# Minibinder design against a DDE domain-containing protein

Target, DDE domain-containing protein: MANKLSNEKRAQILSVLCEGMGINAATRITGVSKNTVLKLLADAGEACAKYQDEAMRNLTCKRVECDEIWSFVGMKQKNVPEELEGILGYGDVYTWTAIDADTKLIPCWHVGTRDLASAKAFISDMASRLANRVQLTTDGHKAYLEAVEEAFGANVDFAQLIKIYGTLGQSTNDARRYSPSEFTGSEKRVITGNPDIEKISTSYVERQNLTMRMHMRRFTRLTNAFSKKLENHMHAISLYFMFYNFCKIHKSLRVTPAMEAGVSKTLWEISDIVALIPEEVPKKRGSYKKKL

Starting binder: MDEETREEMELLAYDFSKVIGDVFRDIDKLKAVLLEFVAKFLEEIRGDPLIREFVRKAREAIDARGDLDDEEYEELMDLLEEIYEKFLAQ

Co-folded model of the target and the binder:
Amino acid sequence: MANKLSNEKRAQILSVLCEGMGINAATRITGVSKNTVLKLLADAGEACAKYQDEAMRNLTCKRVECDEIWSFVGMKQKNVPEELEGILGYGDVYTWTAIDADTKLIPCWHVGTRDLASAKAFISDMASRLANRVQLTTDGHKAYLEAVEEAFGANVDFAQLIKIYGTLGQSTNDARRYSPSEFTGSEKRVITGNPDIEKISTSYVERQNLTMRMHMRRFTRLTNAFSKKLENHMHAISLYFMFYNFCKIHKSLRVTPAMEAGVSKTLWEISDIVALIPEEVPKKRGSYKKKL
Amino acid sequence: MDEETREEMELLAYDFSKVIGDVFRDIDKLKAVLLEFVAKFLEEIRGDPLIREFVRKAREAIDARGDLDDEEYEELMDLLEEIYEKFLAQ
Repeated sequence: MANKLSNEKRAQILSVLCEGMGINAATRITGVSKNTVLKLLADAGEACAKYQDEAMRNLTCKRVECDEIWSFVGMKQKNVPEELEGILGYGDVYTWTAIDADTKLIPCWHVGTRDLASAKAFISDMASRLANRVQLTTDGHKAYLEAVEEAFGANVDFAQLIKIYGTLGQSTNDARRYSPSEFTGSEKRVITGNPDIEKISTSYVERQNLTMRMHMRRFTRLTNAFSKKLENHMHAISLYFMFYNFCKIHKSLRVTPAMEAGVSKTLWEISDIVALIPEEVPKKRGSYKKKL
Repeated sequence: MDEETREEMELLAYDFSKVIGDVFRDIDKLKAVLLEFVAKFLEEIRGDPLIREFVRKAREAIDARGDLDDEEYEELMDLLEEIYEKFLAQ
């Protein structure tokens, strides 16, 4: 009877999770209980978040893209009881992400709501990690306007990429009037500085966010109802970004994003993530008294 | 599928996931994204039953003239996930 997992078993479990197969697949493939998998996820997620927070400093990013995506965690906003309103994890949850368009590094993320306070927390954290003036592109969410002004002031080349959807019956003087059958598109809106117009894009952050959403949806859908859902979601994100940045060779780069960005000198393996998890010191009592 | 086509499909798949999943389950936006998808990927739709089924289900949701219910949401996201794994995750 084993009271703790071997490092080989831990690496096997984390590999399944990092490939996006979900909790039930991990239990089936590795033979460990769901609670054991979730415990390891929490330990690994915490270790990955701490390591990345310390490693993602003094970054020489040149072009950064930001986006925020909705996650269904726990319950829909319309179903939240009055006594739980405003508590993160009950209702809509958003993940804010940044990507370096050149190295594909994801230097930071923030789990919160879609409000100004979340935008400020995310943008302030991102700015604190950068050593260079950057060109920054976001979507059209208005909260970025104040968050970026507060964190960067004039020391940024900032633009928004605003998606335009056709609608019928709008005024002909409104640039947003389009037939749905004829047009969808985007508008580049320069806010601060002098961004390179040709490089105003959110395509890298959007493609990465699709990948993350597909991975997290499978994980979130298969976890237990409400207890610890937000925590497990946050741990899954931390593990996913650790794997993406350090372990996964990016096809166009031929190295990992962390290597291309100079954050790591080596290709990490899942066993290196396992090594980040602190070992508990066994209690020295009663271990010698068992007989069966 | 060549790389440019795959990248365009990734971006529209992201737009689908955002429109379907956001608090803006706006049927007009879903319709606009679907029409752009059909216009750009007619050959892929004709050539693959998974993509055809996704388009059929999205059109049915639009024709029902209501917000997506939870089951419709899950069905569309399941199909989008299968498209992602088959065509886009590479």

All structures and binding outcomes described here were predicted computationally rather than measured.

## Helix 5 and the other contact helices

The first mutant changed binder aspartate 22 to valine, glutamate 36 to threonine and methionine 77 to tryptophan, which greatly reduced predicted affinity. In the parent sequence, Met77 lay against target Arg217, Glu36 hydrogen-bonded to target Thr184, and Asp22 grazed target Trp70 and Tyr94. The mutant could not be placed reliably. The bulky indole may have crowded the interface, but the changes were not separated.

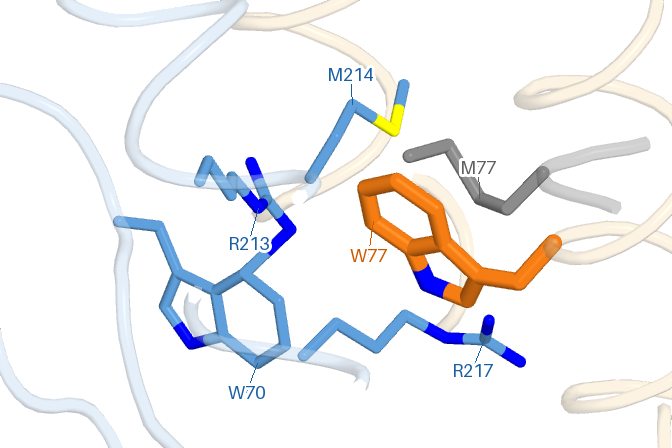
Methionine 77 to tryptophan, with the old side chain gray, the new one orange, and target Trp70, Arg213, Met214 and Arg217 blue. Each close-up shows one of several predicted models, with close polar atoms joined by dashes; the text follows the consensus of the predictions, so the two can differ.

When alanine 32 to threonine, methionine 77 to tyrosine and tyrosine 84 to arginine were modeled in the binder, the complex was strongly destabilized. No dependable pose emerged. Binder Tyr84 had covered target Leu210 and Met214 and hydrogen-bonded to target Thr211. Arginine probably suited that largely nonpolar patch poorly, although losing the binder's Met77 could also have been responsible.

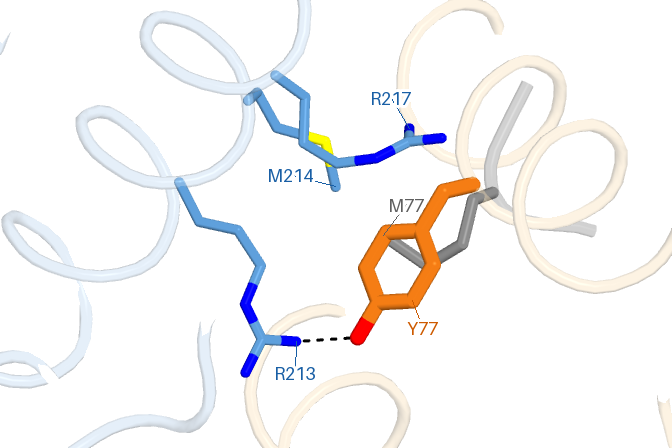
Methionine 77 to tyrosine, beside target Arg213, Met214 and Arg217.

The predicted effect of changing binder glutamate 36 to tyrosine, aspartate 78 to glycine and glutamate 81 to proline was a large reduction in binding. Asp78 and Glu81 had formed salt bridges with the target's cluster of Arg217, Arg218 and Arg221. The mutant, whose placement was uncertain, lacked these charges, and glycine and proline probably disturbed helix 5 as well.

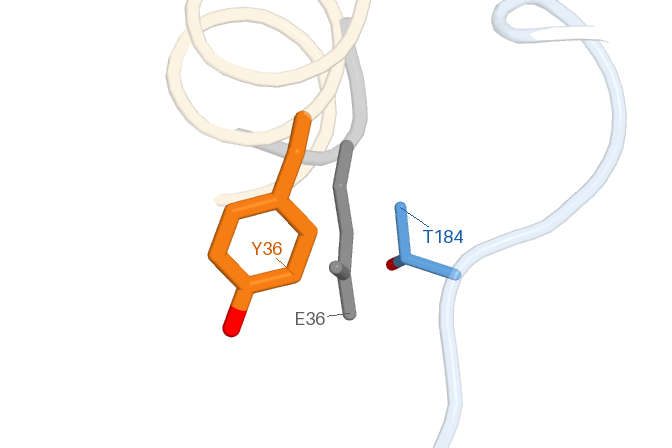
Glutamate 36 to tyrosine near target Thr184, with the mutant laid onto the parent's pose.

Per the model, changing binder glutamate 10 to proline and glutamate 36 to methionine probably lowered affinity sharply. Glu10 had rested on target Arg207, and methionine was a poor substitute for Glu36 in hydrogen bonding to target Thr184. Proline may have distorted helix 1, but there was no trustworthy pose to show it.

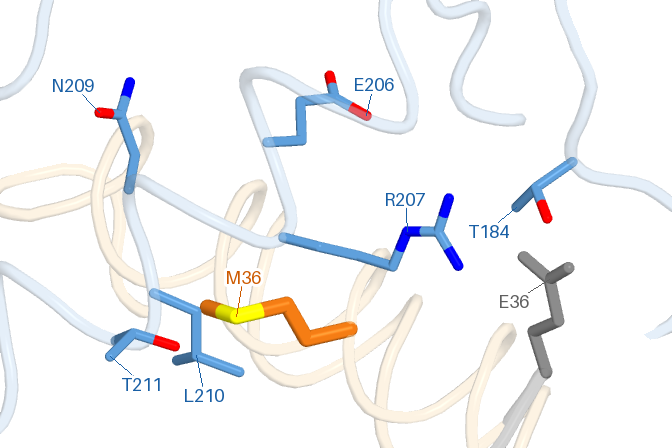
Glutamate 36 to methionine laid onto the parent's pose, with target residues including Thr184, Arg207 and Leu210.

## Helix 3 and the interface rim

Changing binder leucine 42 to glutamate was predicted to improve binding, and this mutant became the parent sequence. Neither side chain at this helix 3 position kept contact with the target. Elsewhere, binder Lys18 gained a salt bridge to target Glu68 and binder Val23 settled against target Asp92, while binder Ser17 lost its packing against target Arg213. These distant shifts did not clearly explain the gain.

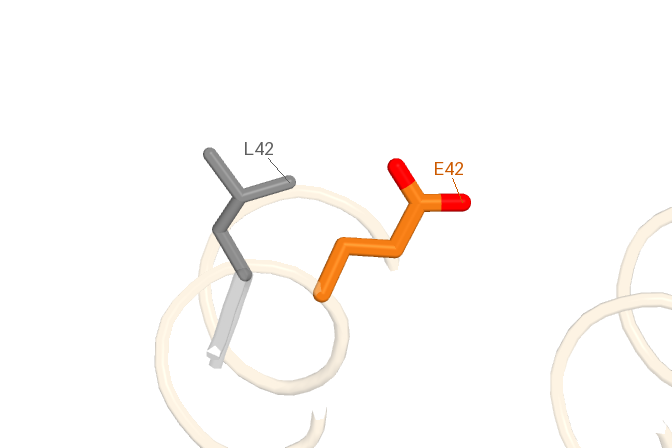
Leucine 42 to glutamate, with no target residue close enough to be drawn.

Versus the new parent sequence, the mutant with valine 33 to phenylalanine and aspartate 70 to tyrosine was predicted to bind far worse. Binder Val33 had touched target Tyr165, and binder Asp70 had paired with target Lys76. No convincing complex formed, perhaps because of the added aromatic bulk or the missing charge.

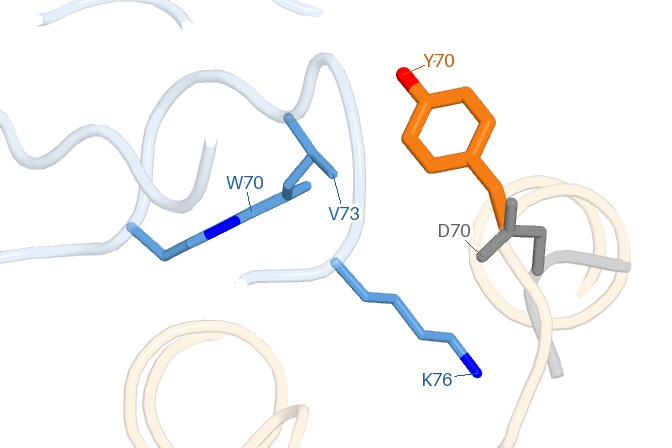
Aspartate 70 to tyrosine, near target Trp70, Val73 and Lys76.

## Around target Arg207, Tyr165 and Arg217

Changing binder glutamate 10 to phenylalanine and tyrosine 84 to phenylalanine greatly reduced predicted affinity. Phe10 spread over target Glu206, Arg207 and Leu210, but binder Glu7 and Leu11 stopped packing against that arginine. Binder Phe84, lacking a hydroxyl, lost the hydrogen bond to target Thr211 and also left target Met214. The new packing apparently did not repay these losses.

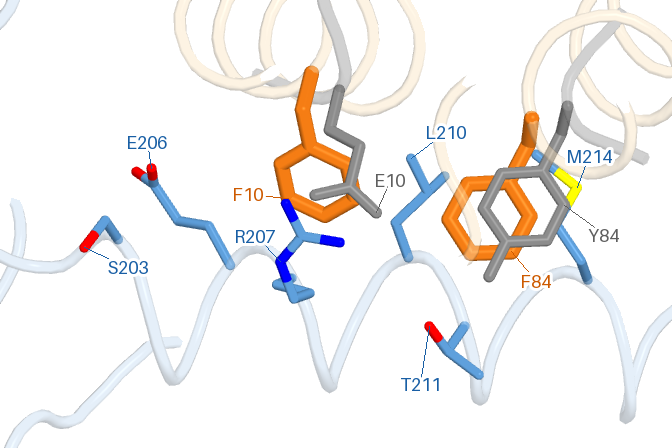
Tyrosine 84 to phenylalanine and glutamate 10 to phenylalanine, with target residues including Arg207, Leu210, Thr211 and Met214.

When binder lysine 29 to leucine was modeled, the complex was about as stable as before, and the change was not kept. Leucine lay against target Tyr165 as lysine had, suggesting that this contact depended on the hydrocarbon chain more than the charge. Binder Ser17 regained packing with target Arg213, while binder Lys18 lost its bonds to target Glu68.

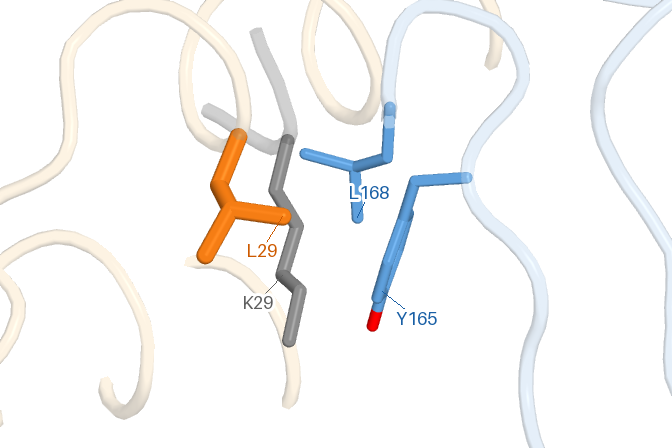
Lysine 29 to leucine, beside target Tyr165 and Leu168.

The computed effect of binder glutamate 10 to aspartate with glutamate 43 to leucine was a steep reduction in binding. Glu43 had no lasting target contact, and the shorter Asp10 may have reached target Arg207 less well. Without a reliable pose, the contacts could not account for so large a loss.

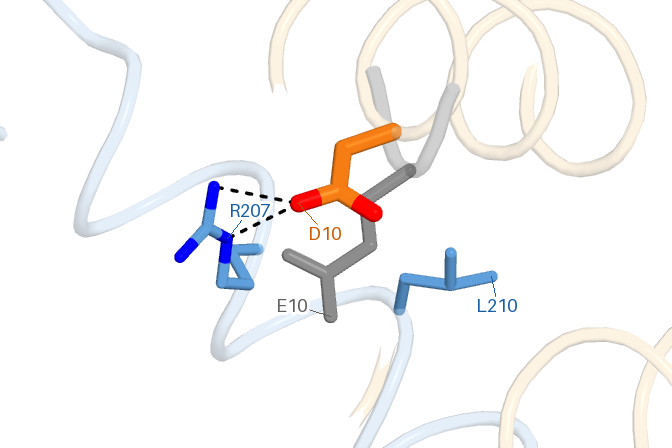
Glutamate 10 to aspartate, beside target Arg207 and Leu210.

According to the model, changing binder glutamate 7 to arginine and leucine 11 to valine probably lowered affinity a great deal. Arg7 put a positive charge beside target Arg207, where there had been a salt bridge. Val11 lost leucine's packing against target Ser203 and Arg207 and only brushed target Lys163 and Glu206. Repulsion and shorter reach may both have contributed.

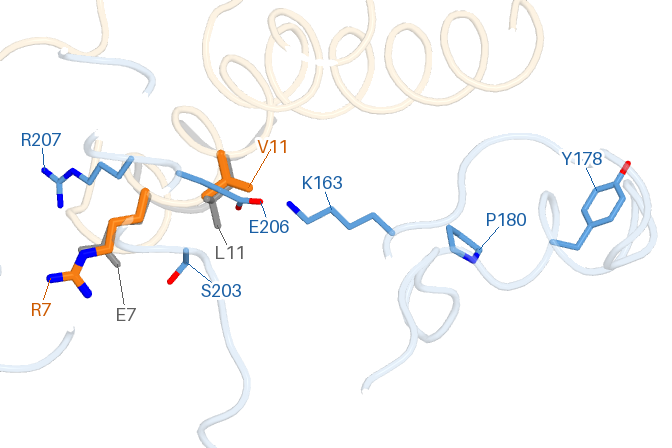
Leucine 11 to valine and glutamate 7 to arginine, with target residues including Lys163, Ser203, Glu206 and Arg207.

Changing binder methionine 77 to arginine, on its own, was predicted to compromise binding severely. Methionine had offered a flexible, neutral surface to target Arg217, whereas the mutant found no well-defined pose. Repulsion was a plausible cause. Since the tryptophan and tyrosine mutants had also fared badly, albeit with other changes, the site may have been sensitive to size too.

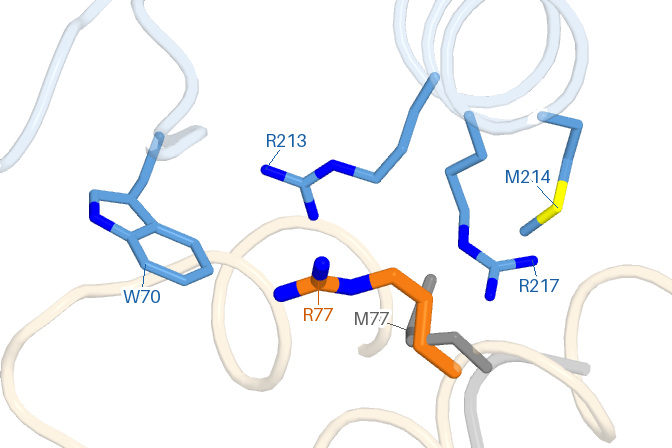
Methionine 77 to arginine laid onto the parent's pose, near target Trp70, Arg213, Met214 and Arg217.

Versus the parent sequence, the mutant with leucine 11 to tyrosine and serine 17 to aspartate bound far worse in the prediction. Binder Leu11 had fitted against target Ser203 and Arg207, and binder Ser17 had hydrogen-bonded to target Arg213. The mutant's position was unresolved. Tyrosine may have been too large, or aspartate unable to copy serine's geometry despite its complementary charge.

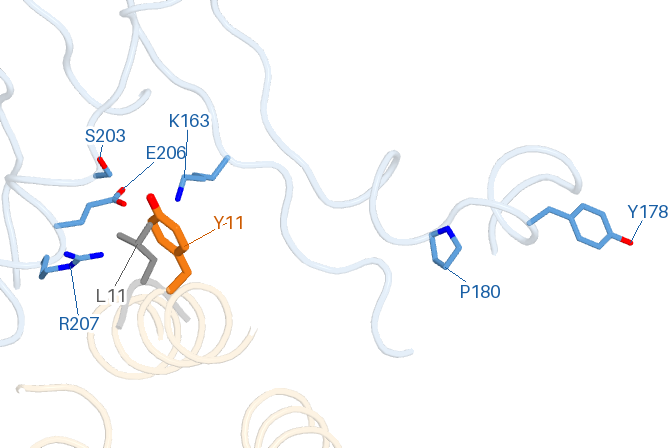
Leucine 11 to tyrosine, with target residues including Tyr178, Pro180, Ser203 and Arg207.

## Helix 2 and the preceding loop

Changing binder glutamate 7 to lysine, alanine 32 to arginine and glutamate 43 to serine sharply reduced predicted affinity. The binder shifted, and none of the new side chains held a target contact. The salt bridge from Glu7 to target Arg207 was gone, as was Ala32's light touch on target Tyr165, Gly166 and Leu168. Positive charge probably suited neither site.

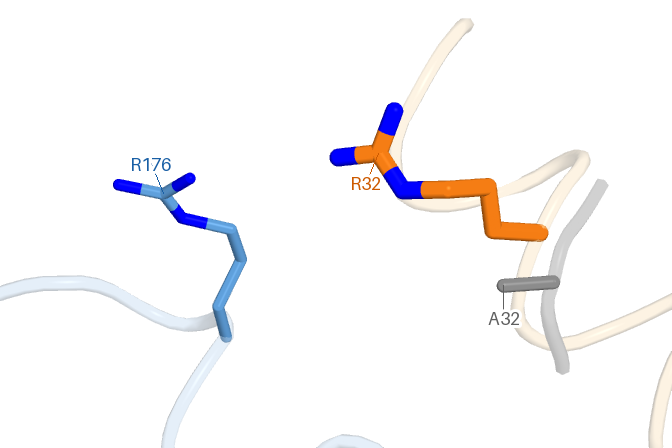
Alanine 32 to arginine near target Arg176, with the parent binder laid onto the new pose.

When glycine 21 to glutamate, valine 23 to proline and alanine 32 to isoleucine were modeled in the binder, the complex was stabilized, and this mutant became the parent sequence. In a shifted pose, Glu21 lay against target Trp70, which glycine had only grazed, and formed a salt bridge with target Arg213. Pro23 also met Trp70, replacing valine's contact with target Asp92. Ile32 reached target Tyr165 and Phe183, aromatic partners well suited to a larger aliphatic side chain.

Binder Asp70 and Glu81 gained salt bridges to target Lys78 and Arg221, respectively, while binder Lys18 left target Glu68 and binder Tyr73 left target Trp70. No single change could be credited.

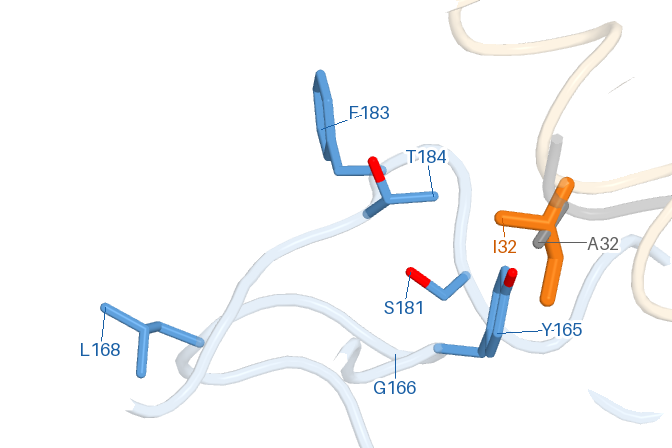
Alanine 32 to isoleucine, with target residues including Tyr165, Leu168 and Phe183.

Judged against this parent sequence, the predicted effect of glutamate 36 to alanine with aspartate 78 to glycine was roughly neutral, and neither was kept. Binder Ala36 traded the hydrogen bond with target Thr184 for packing against target Pro180 and Phe183, and binder Gly78 lost the salt bridge to target Arg217. New nonpolar contacts, including binder Leu12 with target Pro180 and binder Leu35 with target Ala175, may have compensated.

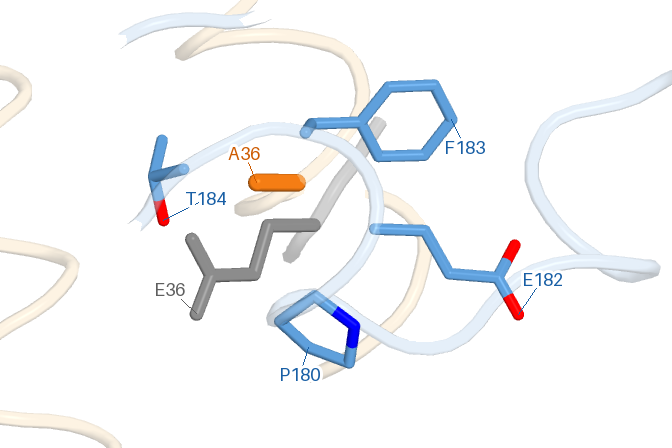
Glutamate 36 to alanine, near target Pro180, Glu182, Phe183 and Thr184.

## Around target Leu210

Per the model, changing binder glutamate 10 to glutamine and aspartate 22 to glycine probably boosted affinity, and both changes entered the parent sequence. Gln10 kept glutamate's packing against target Arg207 and Leu210 but lost its salt bridge to the arginine. Gly22 gave up a salt bridge to target Arg213 and most contact with target Trp70. Meanwhile, binder Glu21 gained a backbone hydrogen bond with target Arg213, and binder Phe24 reached target Arg114. Glycine may have let the loop settle better, although its effect was not isolated.

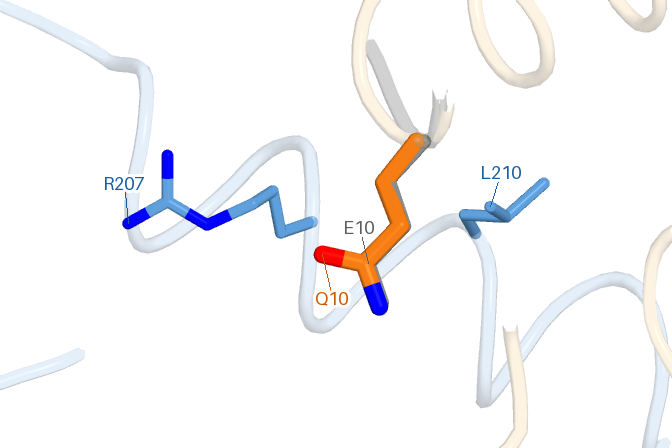
Glutamate 10 to glutamine, beside target Arg207 and Leu210.

Changing binder glutamate 42 to aspartate, glutamate 74 to aspartate and tyrosine 84 to valine was expected to compromise binding badly. Asp42 still made no steady target contact, and Asp74 kept the salt bridge to target Arg217. Val84 still touched target Leu210 and Met214 but lost both packing and hydrogen bonding with target Thr211, and binder Glu81 lost its salt bridge to target Arg221. As in the Phe84 mutant, the missing hydroxyl was a plausible but unproven cause.

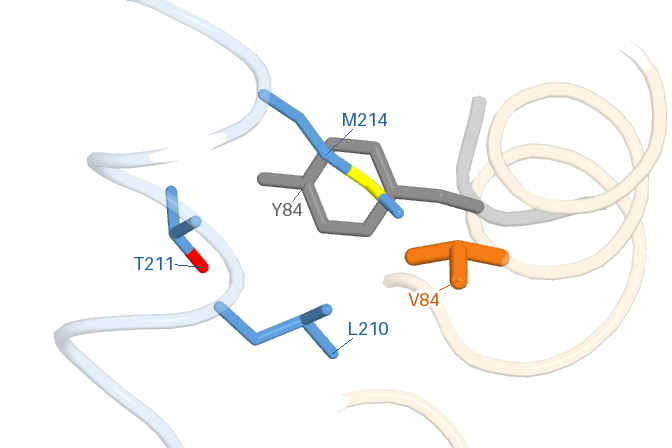
Tyrosine 84 to valine, beside target Leu210, Thr211 and Met214.

## The whole interface

The best design carried glutamate 10 to glutamine, glycine 21 to glutamate, aspartate 22 to glycine, valine 23 to proline, alanine 32 to isoleucine and leucine 42 to glutamate. It was predicted to bind far better than the starting binder, with a confidently modeled interface.

Final binder: MDEETREEMQLLAYDFSKVIEGPFRDIDKLKIVLLEFVAKFEEEIRGDPLIREFVRKAREAIDARGDLDDEEYEELMDLLEEIYEKFLAQ

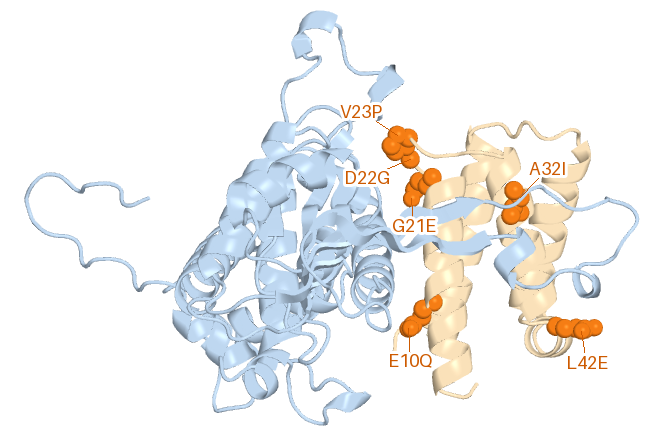
The final complex, with the target pale blue, the binder pale orange and the side chains that differ from the start as orange spheres.

The predictions favored a binder that covered the target helix running from Ser203 to Arg221. On binder helix 1, this meant Glu7, Gln10 and Leu11 along target Arg207, Tyr14 hydrogen-bonded to target Asp67, and a small polar Ser17 at target Arg213. On binder helix 5, it meant a flexible, neutral Met77, the ring and hydroxyl of Tyr84, and acids at 74, 81 and 85 facing the target's arginines.

They also favored a binder loop of Glu21, Gly22 and Pro23 beside target Trp70 and Arg213, an aliphatic Ile32 against target Tyr165 and Phe183, and, for unclear reasons, Glu42 away from the interface. Binder position 29 tolerated leucine, and positions 36 and 78 tolerated alanine and glycine together.

The clearest change to avoid was arginine at binder position 77. Combined mutants also argued against positive charge at 7, 32 or 84, aromatic bulk at 10, 11 or 77, shorter side chains at 10, 11 or 84, and proline within the contact helices.